The target is a bacterial polyketide cyclase.

Target sequence: MAILGDNEIISSREFDFPRESMFRAWTTPELLARWWGPNGFTNTIHECDVRPGGLWTFTMHGPDGTDYPNRVAFVEIVPDERIALDHLPPHEFRVTATFEDLGGRTRLTFRQQFKLAAEFEQMKAICAEANEQNLDRLGELLAE

Starting binder: SRFLGMDEAEAAELLERLREAGYSFSRLFLIGMELLDAFAEARANGGKLSPKQQRIMERFRELQEEALRRQ

Backbone model:
């Protein structure tokens, strides 16, 4: 369930997978490409350098054929515990994923913090639902 | 910001009205992204949009008017 805060959207979920599996899905470019994005979107990775300061550039392909280029920088990578990434201009926001160990299961906290309040105001409902769909796709990937 | 005959809060209201009118989520997400791009370009260019983005915003204004008439 998503919670709205001050220019931020927070989703929290429990998964029946250990933190290592969760972290692998976030740090393996081929896996990222399979689950990142809401339903009906696919993506093509152009580069994905999974390390602090590394770039992840990709094109999201909408179901109507529209392409949306994305540029992301990895900010922090703490093995099995936390990943932070910055969506770069023109639409700046930070995503922080925190993986809490629940004895072989994981609680994921997915936090999206907007730089511009106006972008948060426009997109808060849309992004809250998109983030839930994104986490559904993550769970489906892990269950394969 | 009110560069395009609407601001971001009004854009959020448009998206909600389109959702209520039965637009699929993926279509709402696409419209939302196009609006974000238009607002960002307008901010970067002192309120000027490319001709392509002007046409996109005219379409959204038409959708906004249509959604209001259906209430």
């Amino acid at each position: 369930m998503a919670i709205l805060g001050d220019n931020e959207i927070i989703s929290s979920r429990e998964f029946d997978f250990p933190r290592e599996s969760m972290f692998r899905a976030w740090t393996t470019p081929e896996l990222l490409a399979r689950w990142w994005g809401p339903n009906g979107f696919t993506n093509t990775i152009h580069e994905c350098d999974v390390r602090p300061g590394g770039l992840w550039t990709f094109t999201m392909h909408g179901p109507d054929g529209t392409d949306y280029p994305n540029r992301v920088a990895f900010v922090e990578i703490v093995p099995d515990e936390r990943i932070a990434l910055d969506h770069l201009p023109p639409h700046e926001f930070r995503v922080t994923a925190t993986f809490e160990d629940l004895g072989g299961r994981t609680r994921l906290t997915f936090r999206q913090q907007f730089k511009l309040a106006a972008e948060f105001e426009q997109m808060k409902a849309i992004c809250a639902e998109a983030n839930e769909q994104n986490l559904d796709r993550l769970g489906e990937l892990l269950a394969e | 910001s009110r560069f395009l005959g609407m601001d971001e809060a009004e854009a959020a209201e448009l998206l909600e009205r389109l959702r209520e009118a039965g637009y699929s989520f993926s279509r709402l997400f696409l419209i939302g992204m196009e609006l974000l791009d238009a607002f960002a370009e307008a901010r970067a260019n002192g309120g000027k949009l490319s001709p392509k983005q002007q046409r996109i915003m005219e379409r959204f204004r038409e959708l906004q008017e249509e959604a209001l008439r259906r209430q």

All structures and binding outcomes here are computational estimates, and none has been measured.

## Round 1

A12N+F25N+L36N is predicted to weaken binding. On the binder's second helix, F25 lies against target I126, E129, A130 and Q133, and L36 against target H91, E119, Q122 and M123. Both asparagines form hydrogen bonds but cover less surface, and the lost nonpolar contact probably outweighs those bonds. Binder N12 stays against target Q122.

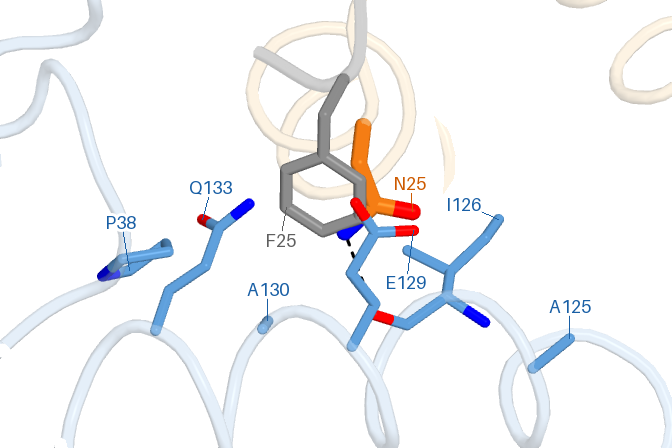
F25N near target I126, E129, A130 and Q133, with the old side chain gray, the new one orange and target residues blue. Only one of the repeated predictions is pictured each time, with dashes for its possible hydrogen bonds; the description keeps to bonds found in a majority of the models.

## Round 2

L30E+L36M+A40S is predicted to be harmless, though no improvement. Binder M36, still flexible and nonpolar, keeps most of leucine's contacts, and S40 grazes target P90 and H91 as alanine does. Binder E30 retains target F41 and Y68 but brings like charge near D64, perhaps offset by a new hydrogen bond from binder E34 to target Y68. The starting design remains the running best.

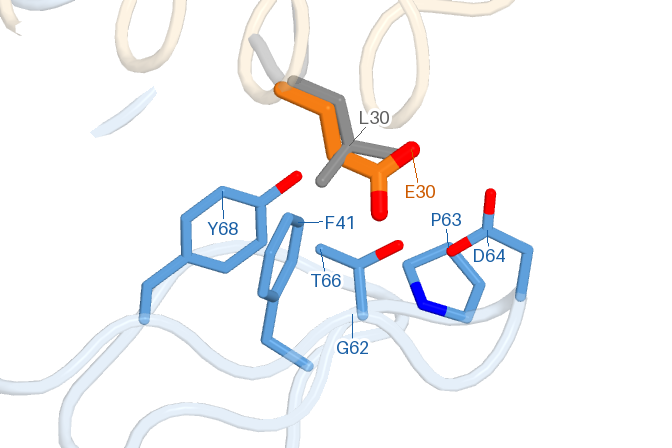
L30E beside target F41, D64 and Y68.

## Round 3

The calculation strongly disfavors A11G+L35H+A40W. Binder H35 gains a hydrogen bond to target Q122 and W40 reaches target L116, while G11 nearly loses Q122. Nearby, binder F39 leaves target Q122, and the salt bridge between binder R43 and target E119 breaks. The bulky tryptophan may push this end of the helix away.

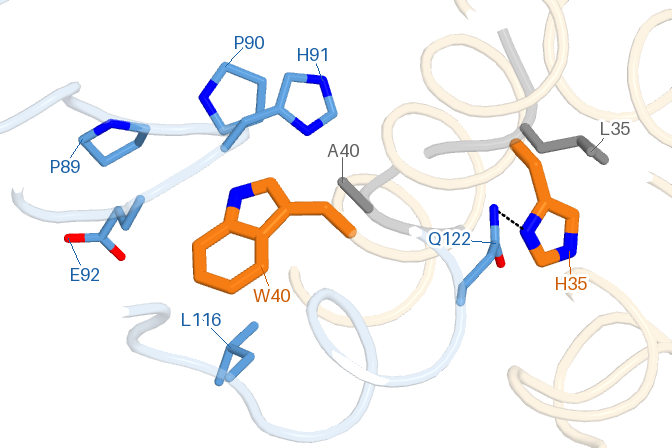
A40W and L35H with target H91, L116 and Q122.

## Round 4

A12D+A21S+M33A is predicted to be very harmful. Binder A33 still touches target Y68, though with much less side chain, and position 21 stays off the interface. With D12, the first helix loses its hold on target A118 and Q122, and the third helix meets Q122 instead. This suggests a shifted binder, possibly because aspartate fits poorly near the target's acidic E119 and E121.

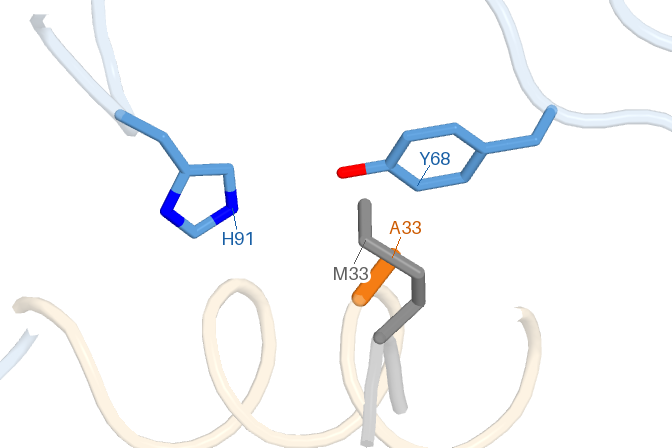
M33A next to target Y68 and H91.

## Round 5

Binding is predicted to weaken with A12S+L35A+L36Q. Binder S12 adds a hydrogen bond to the backbone of target E121, and position 35 remains marginal. Binder Q36 keeps target H91, E119 and M123 but loses Q122. A polar amide may suit this partly nonpolar site less well than leucine.

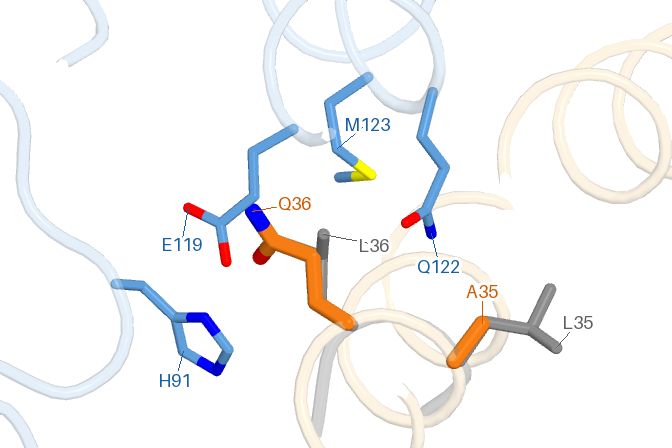
L36Q and L35A with target H91, E119, Q122 and M123.

## Round 6

F29L+L35D+L36T is strongly disfavored by the calculation, which cannot place the variant reliably. In the running best, binder F29 sits among target P38, F41, I126 and A130. Shrinking it and L36 together could strip much of the nonpolar interface, and aspartate and threonine are also poor helix formers.

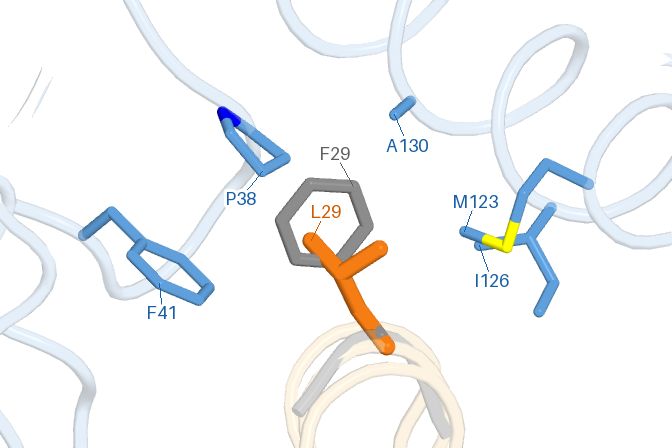
F29L among target P38, F41, I126 and A130.

## Round 7

F25L+L28R+L36F+R43G is predicted to be harmful. Binder L25 keeps the same target neighbors, R28 forms a salt bridge with target E129, and F36 reaches target L116 and A118 while leaving M123. G43 gives up the bridge to target E119. That loss and glycine's flexibility may contribute, but the four effects cannot be separated.

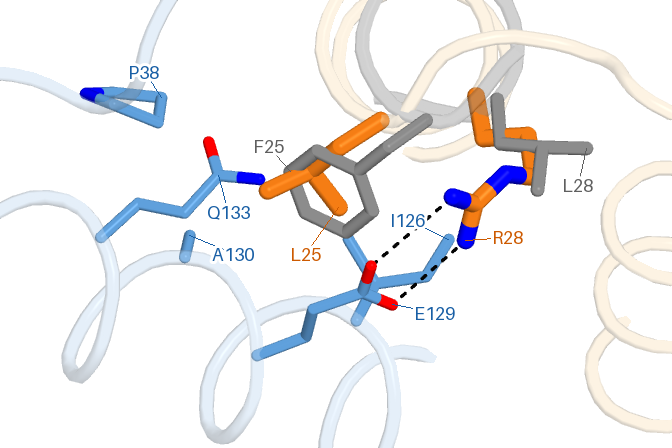
F25L and L28R facing target I126, E129, A130 and Q133.

## Round 8

The calculation disfavors E8R+F25M+L30K. Binder K30 trades leucine's packing for a salt bridge with target D64. M25 loses target I126 and Q133, R8 keeps only target A118, and the bridge from binder R43 to target E119 disappears. Methionine is nonpolar but probably covers this patch less well than a flat ring.

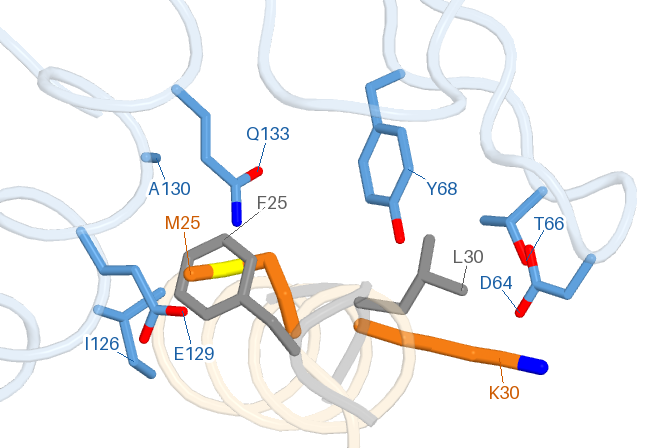
F25M and L30K with target D64, Y68, I126 and E129.

## Round 9

E8A+E20A+L30K+E34D is predicted to leave binding about the same. Binder K30 again pairs with target D64 and also rests on Y68, which accepts or donates a hydrogen bond with binder D34. Binder A8 touches target A118 and E121, while position 20 stays clear. Lysine at 30 thus looks tolerable, pointing suspicion in round 8 toward the other mutations.

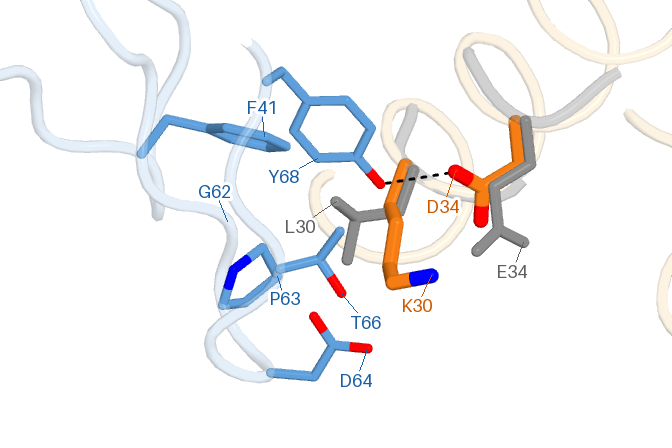
L30K and E34D near target D64 and Y68.

## Round 10

F25K+L30H+F39N is predicted to weaken binding sharply. Binder K25 touches only target E129, and N39 nearly loses target Q122. Binder H30 hydrogen-bonds to target Y68 but leaves F41, P63 and D64. Replacing three hydrophobic side chains with polar ones probably removes too much buried surface.

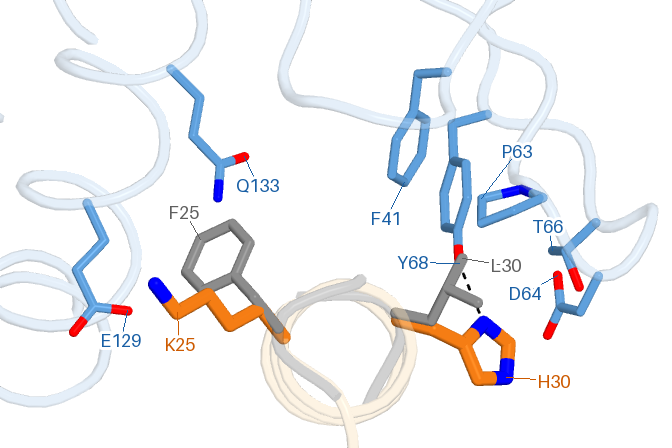
L30H and F25K with target T66, Y68 and E129.

## Round 11

L28Y+L30P+A40E+R43I is strongly disfavored, and the calculation finds no dependable arrangement for the complex. All four mutations fall on the binder's second helix. Proline at 30 likely distorts it, isoleucine cannot reproduce R43's salt bridge, and E40 may add unwelcome negative charge near target E119.

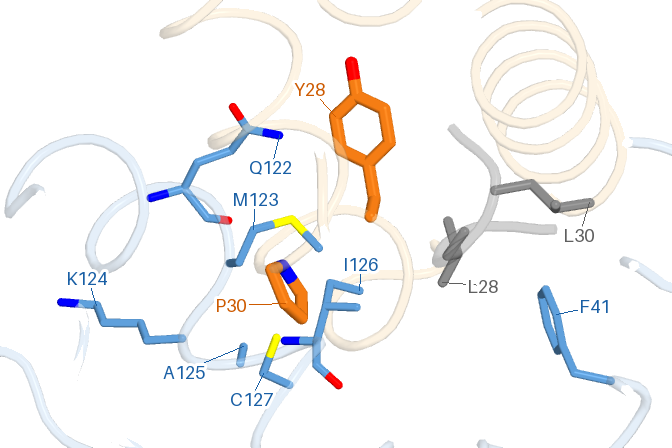
L30P and L28Y laid onto the earlier design's pose, near target F41, Q122 and I126.

## Round 12

A large loss of binding is predicted for A11V+S26I+A40P. Binder I26 keeps serine's contact with target P63, and P40 only brushes target H91. Binder positions 8, 11 and 12 all leave target Q122, which the third helix meets instead, much as in round 4. A proline kink or crowding by the branched valine could cause this shift.

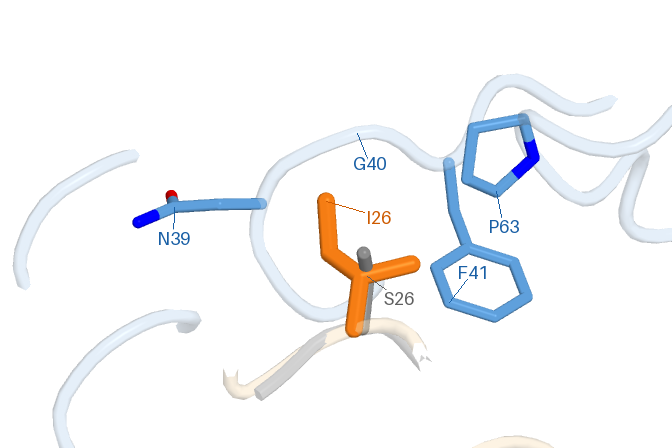
S26I beside target F41 and P63.

## Round 13

E8P+L30K+G32A+Q53S is predicted to strengthen binding and becomes the running best. Binder A32 keeps its backbone hydrogen bond to target Q122 and adds contact with M123. Its methyl group plausibly fills a small gap while steadying the helix, although no variant isolates it. Binder P8 retains target A118, K30 only skims the target, and S53 lies off the interface. Binder F29 shifts from target P38 and A130 toward Y68.

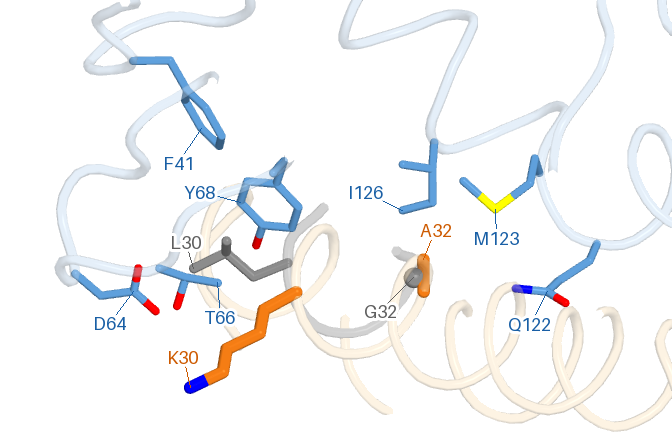
L30K and G32A with target D64, Y68, Q122 and M123.

## Round 14

K52R+F60Y+E65R is predicted to be helpful and is carried forward into the running best. All three sit on the binder's third helix, with no lasting target contact before or after. The contacts do not explain the gain, though changes in the binder's fold or overall charge might.

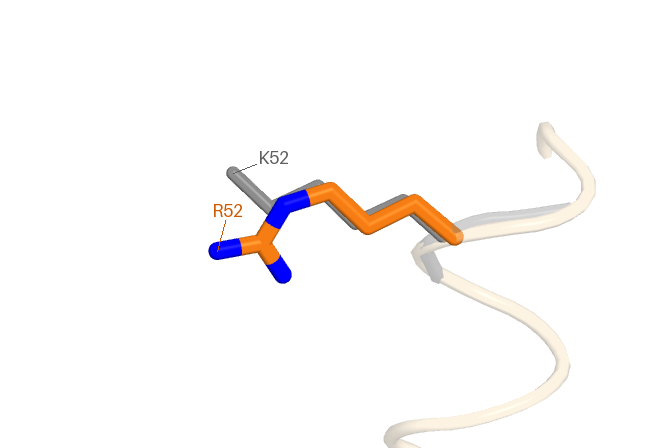
K52R, with no target residue close enough to be drawn.

## Round 15

The calculation strongly disfavors F25Q+K30V+L36Y. Binder Q25 hydrogen-bonds to the backbone of target I126 but loses P38 and A130. Binder Y36 hydrogen-bonds to target E119 and leaves Q122, while V30 meets target P63 and D64 as binder S26 loses its contacts. As in round 1, new hydrogen bonds seem unable to make up for replacing F25 and L36.

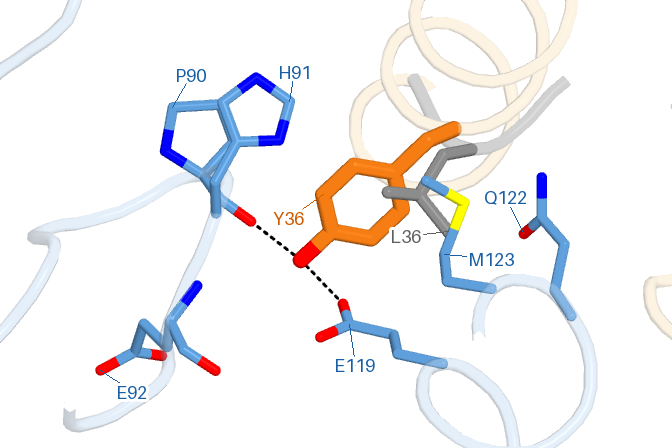
L36Y among target H91, E119, Q122 and M123.

## Round 16

A9K+L15W+K30M+L36Y is predicted to be very harmful. Binder M30 regains the contacts leucine had there, W15 rests on target I126, and K9 stays clear of the target. Binder Y36 again bonds to target E119, and both it and binder A12 lose target Q122. Tyrosine, shared with round 15, may be too bulky here, although tryptophan could also displace the first helix.

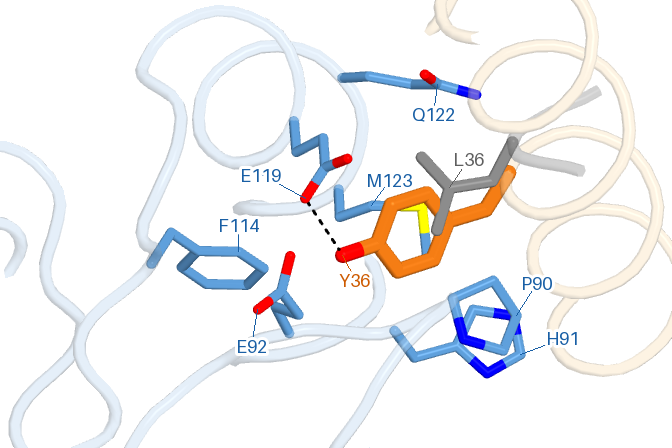
L36Y with target P90, H91, E119 and M123.

## Round 17

Weaker binding is predicted for A12Q+F25H+A40G. Binder Q12 extends to target E121 and K124, while G40 loses alanine's light contact. Binder H25 keeps much of phenylalanine's footprint but swaps packing against target I126 for a hydrogen bond to its backbone. A smaller, more polar ring and a helix-loosening glycine are both plausible costs.

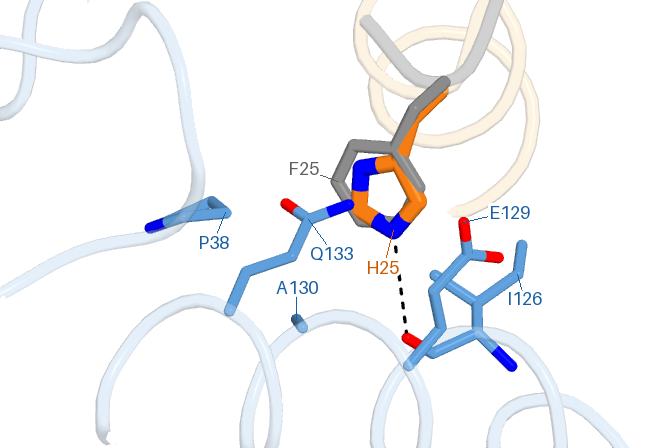
F25H against target P38, I126, E129 and A130.

## Round 18

A11T+A32N+L35M+L36Q is disfavored by the calculation. Binder T11 and M35 change little at target Q122. Binder N32 adds a hydrogen bond to Q122 but exchanges target M123 for I126, and Q36 loses target H91. As in round 5, a polar group at 36 may be a poor substitute for leucine.

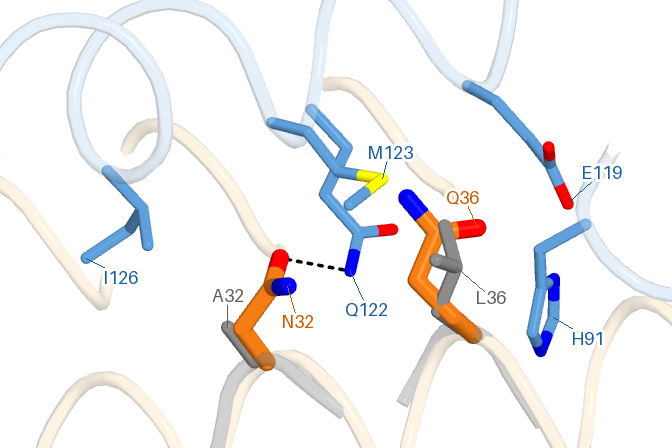
L36Q and A32N with target H91, Q122, M123 and I126.

## What the predictions favor

The best design overall comes from round 14 and carries E8P+L30K+G32A+K52R+Q53S+F60Y+E65R. Its interface is confidently modelled, and it is predicted to bind more strongly than the starting design.

Final binder: SRFLGMDPAEAAELLERLREAGYSFSRLFKIAMELLDAFAEARANGGKLSPRSQRIMERYRELQREALRRQ

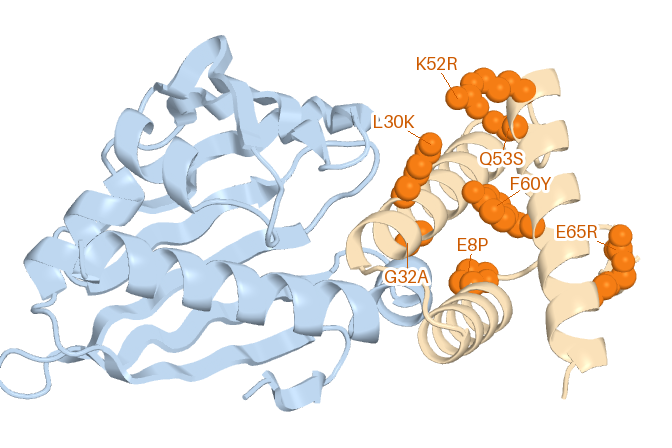
The final complex, with the target pale blue, the binder pale orange and side chains that differ from the start as orange spheres.

The predictions favor an unbroken second helix presenting nonpolar side chains to the target, though mutations always come in groups, so each preference is an inference. Binder F25 covers target P38, I126, E129 and A130, and every variant replacing it is disfavored. Binder F29 and M33 lie against target Y68, with F29 also on F41. Position 36 appears to need a medium-sized nonpolar side chain against target H91, E119, Q122 and M123: leucine fits, and methionine is the only replacement seen without a predicted loss.

Small residues seem to suit the close approaches, with alanine at binder positions 11, 12 and 32 around target Q122, and alanine or serine at 40. Binder F39 also rests on target Q122, while binder D37 hydrogen-bonds to target H91 and binder R43 pairs with target E119. Position 30 is more permissive, with leucine, lysine and glutamate all appearing in designs that hold up.

The calculations argue against proline or added glycine in the second helix, aromatic bulk at 36 or 40, losing R43's salt bridge, and trading nonpolar coverage at 25 or 36 for extra hydrogen bonds.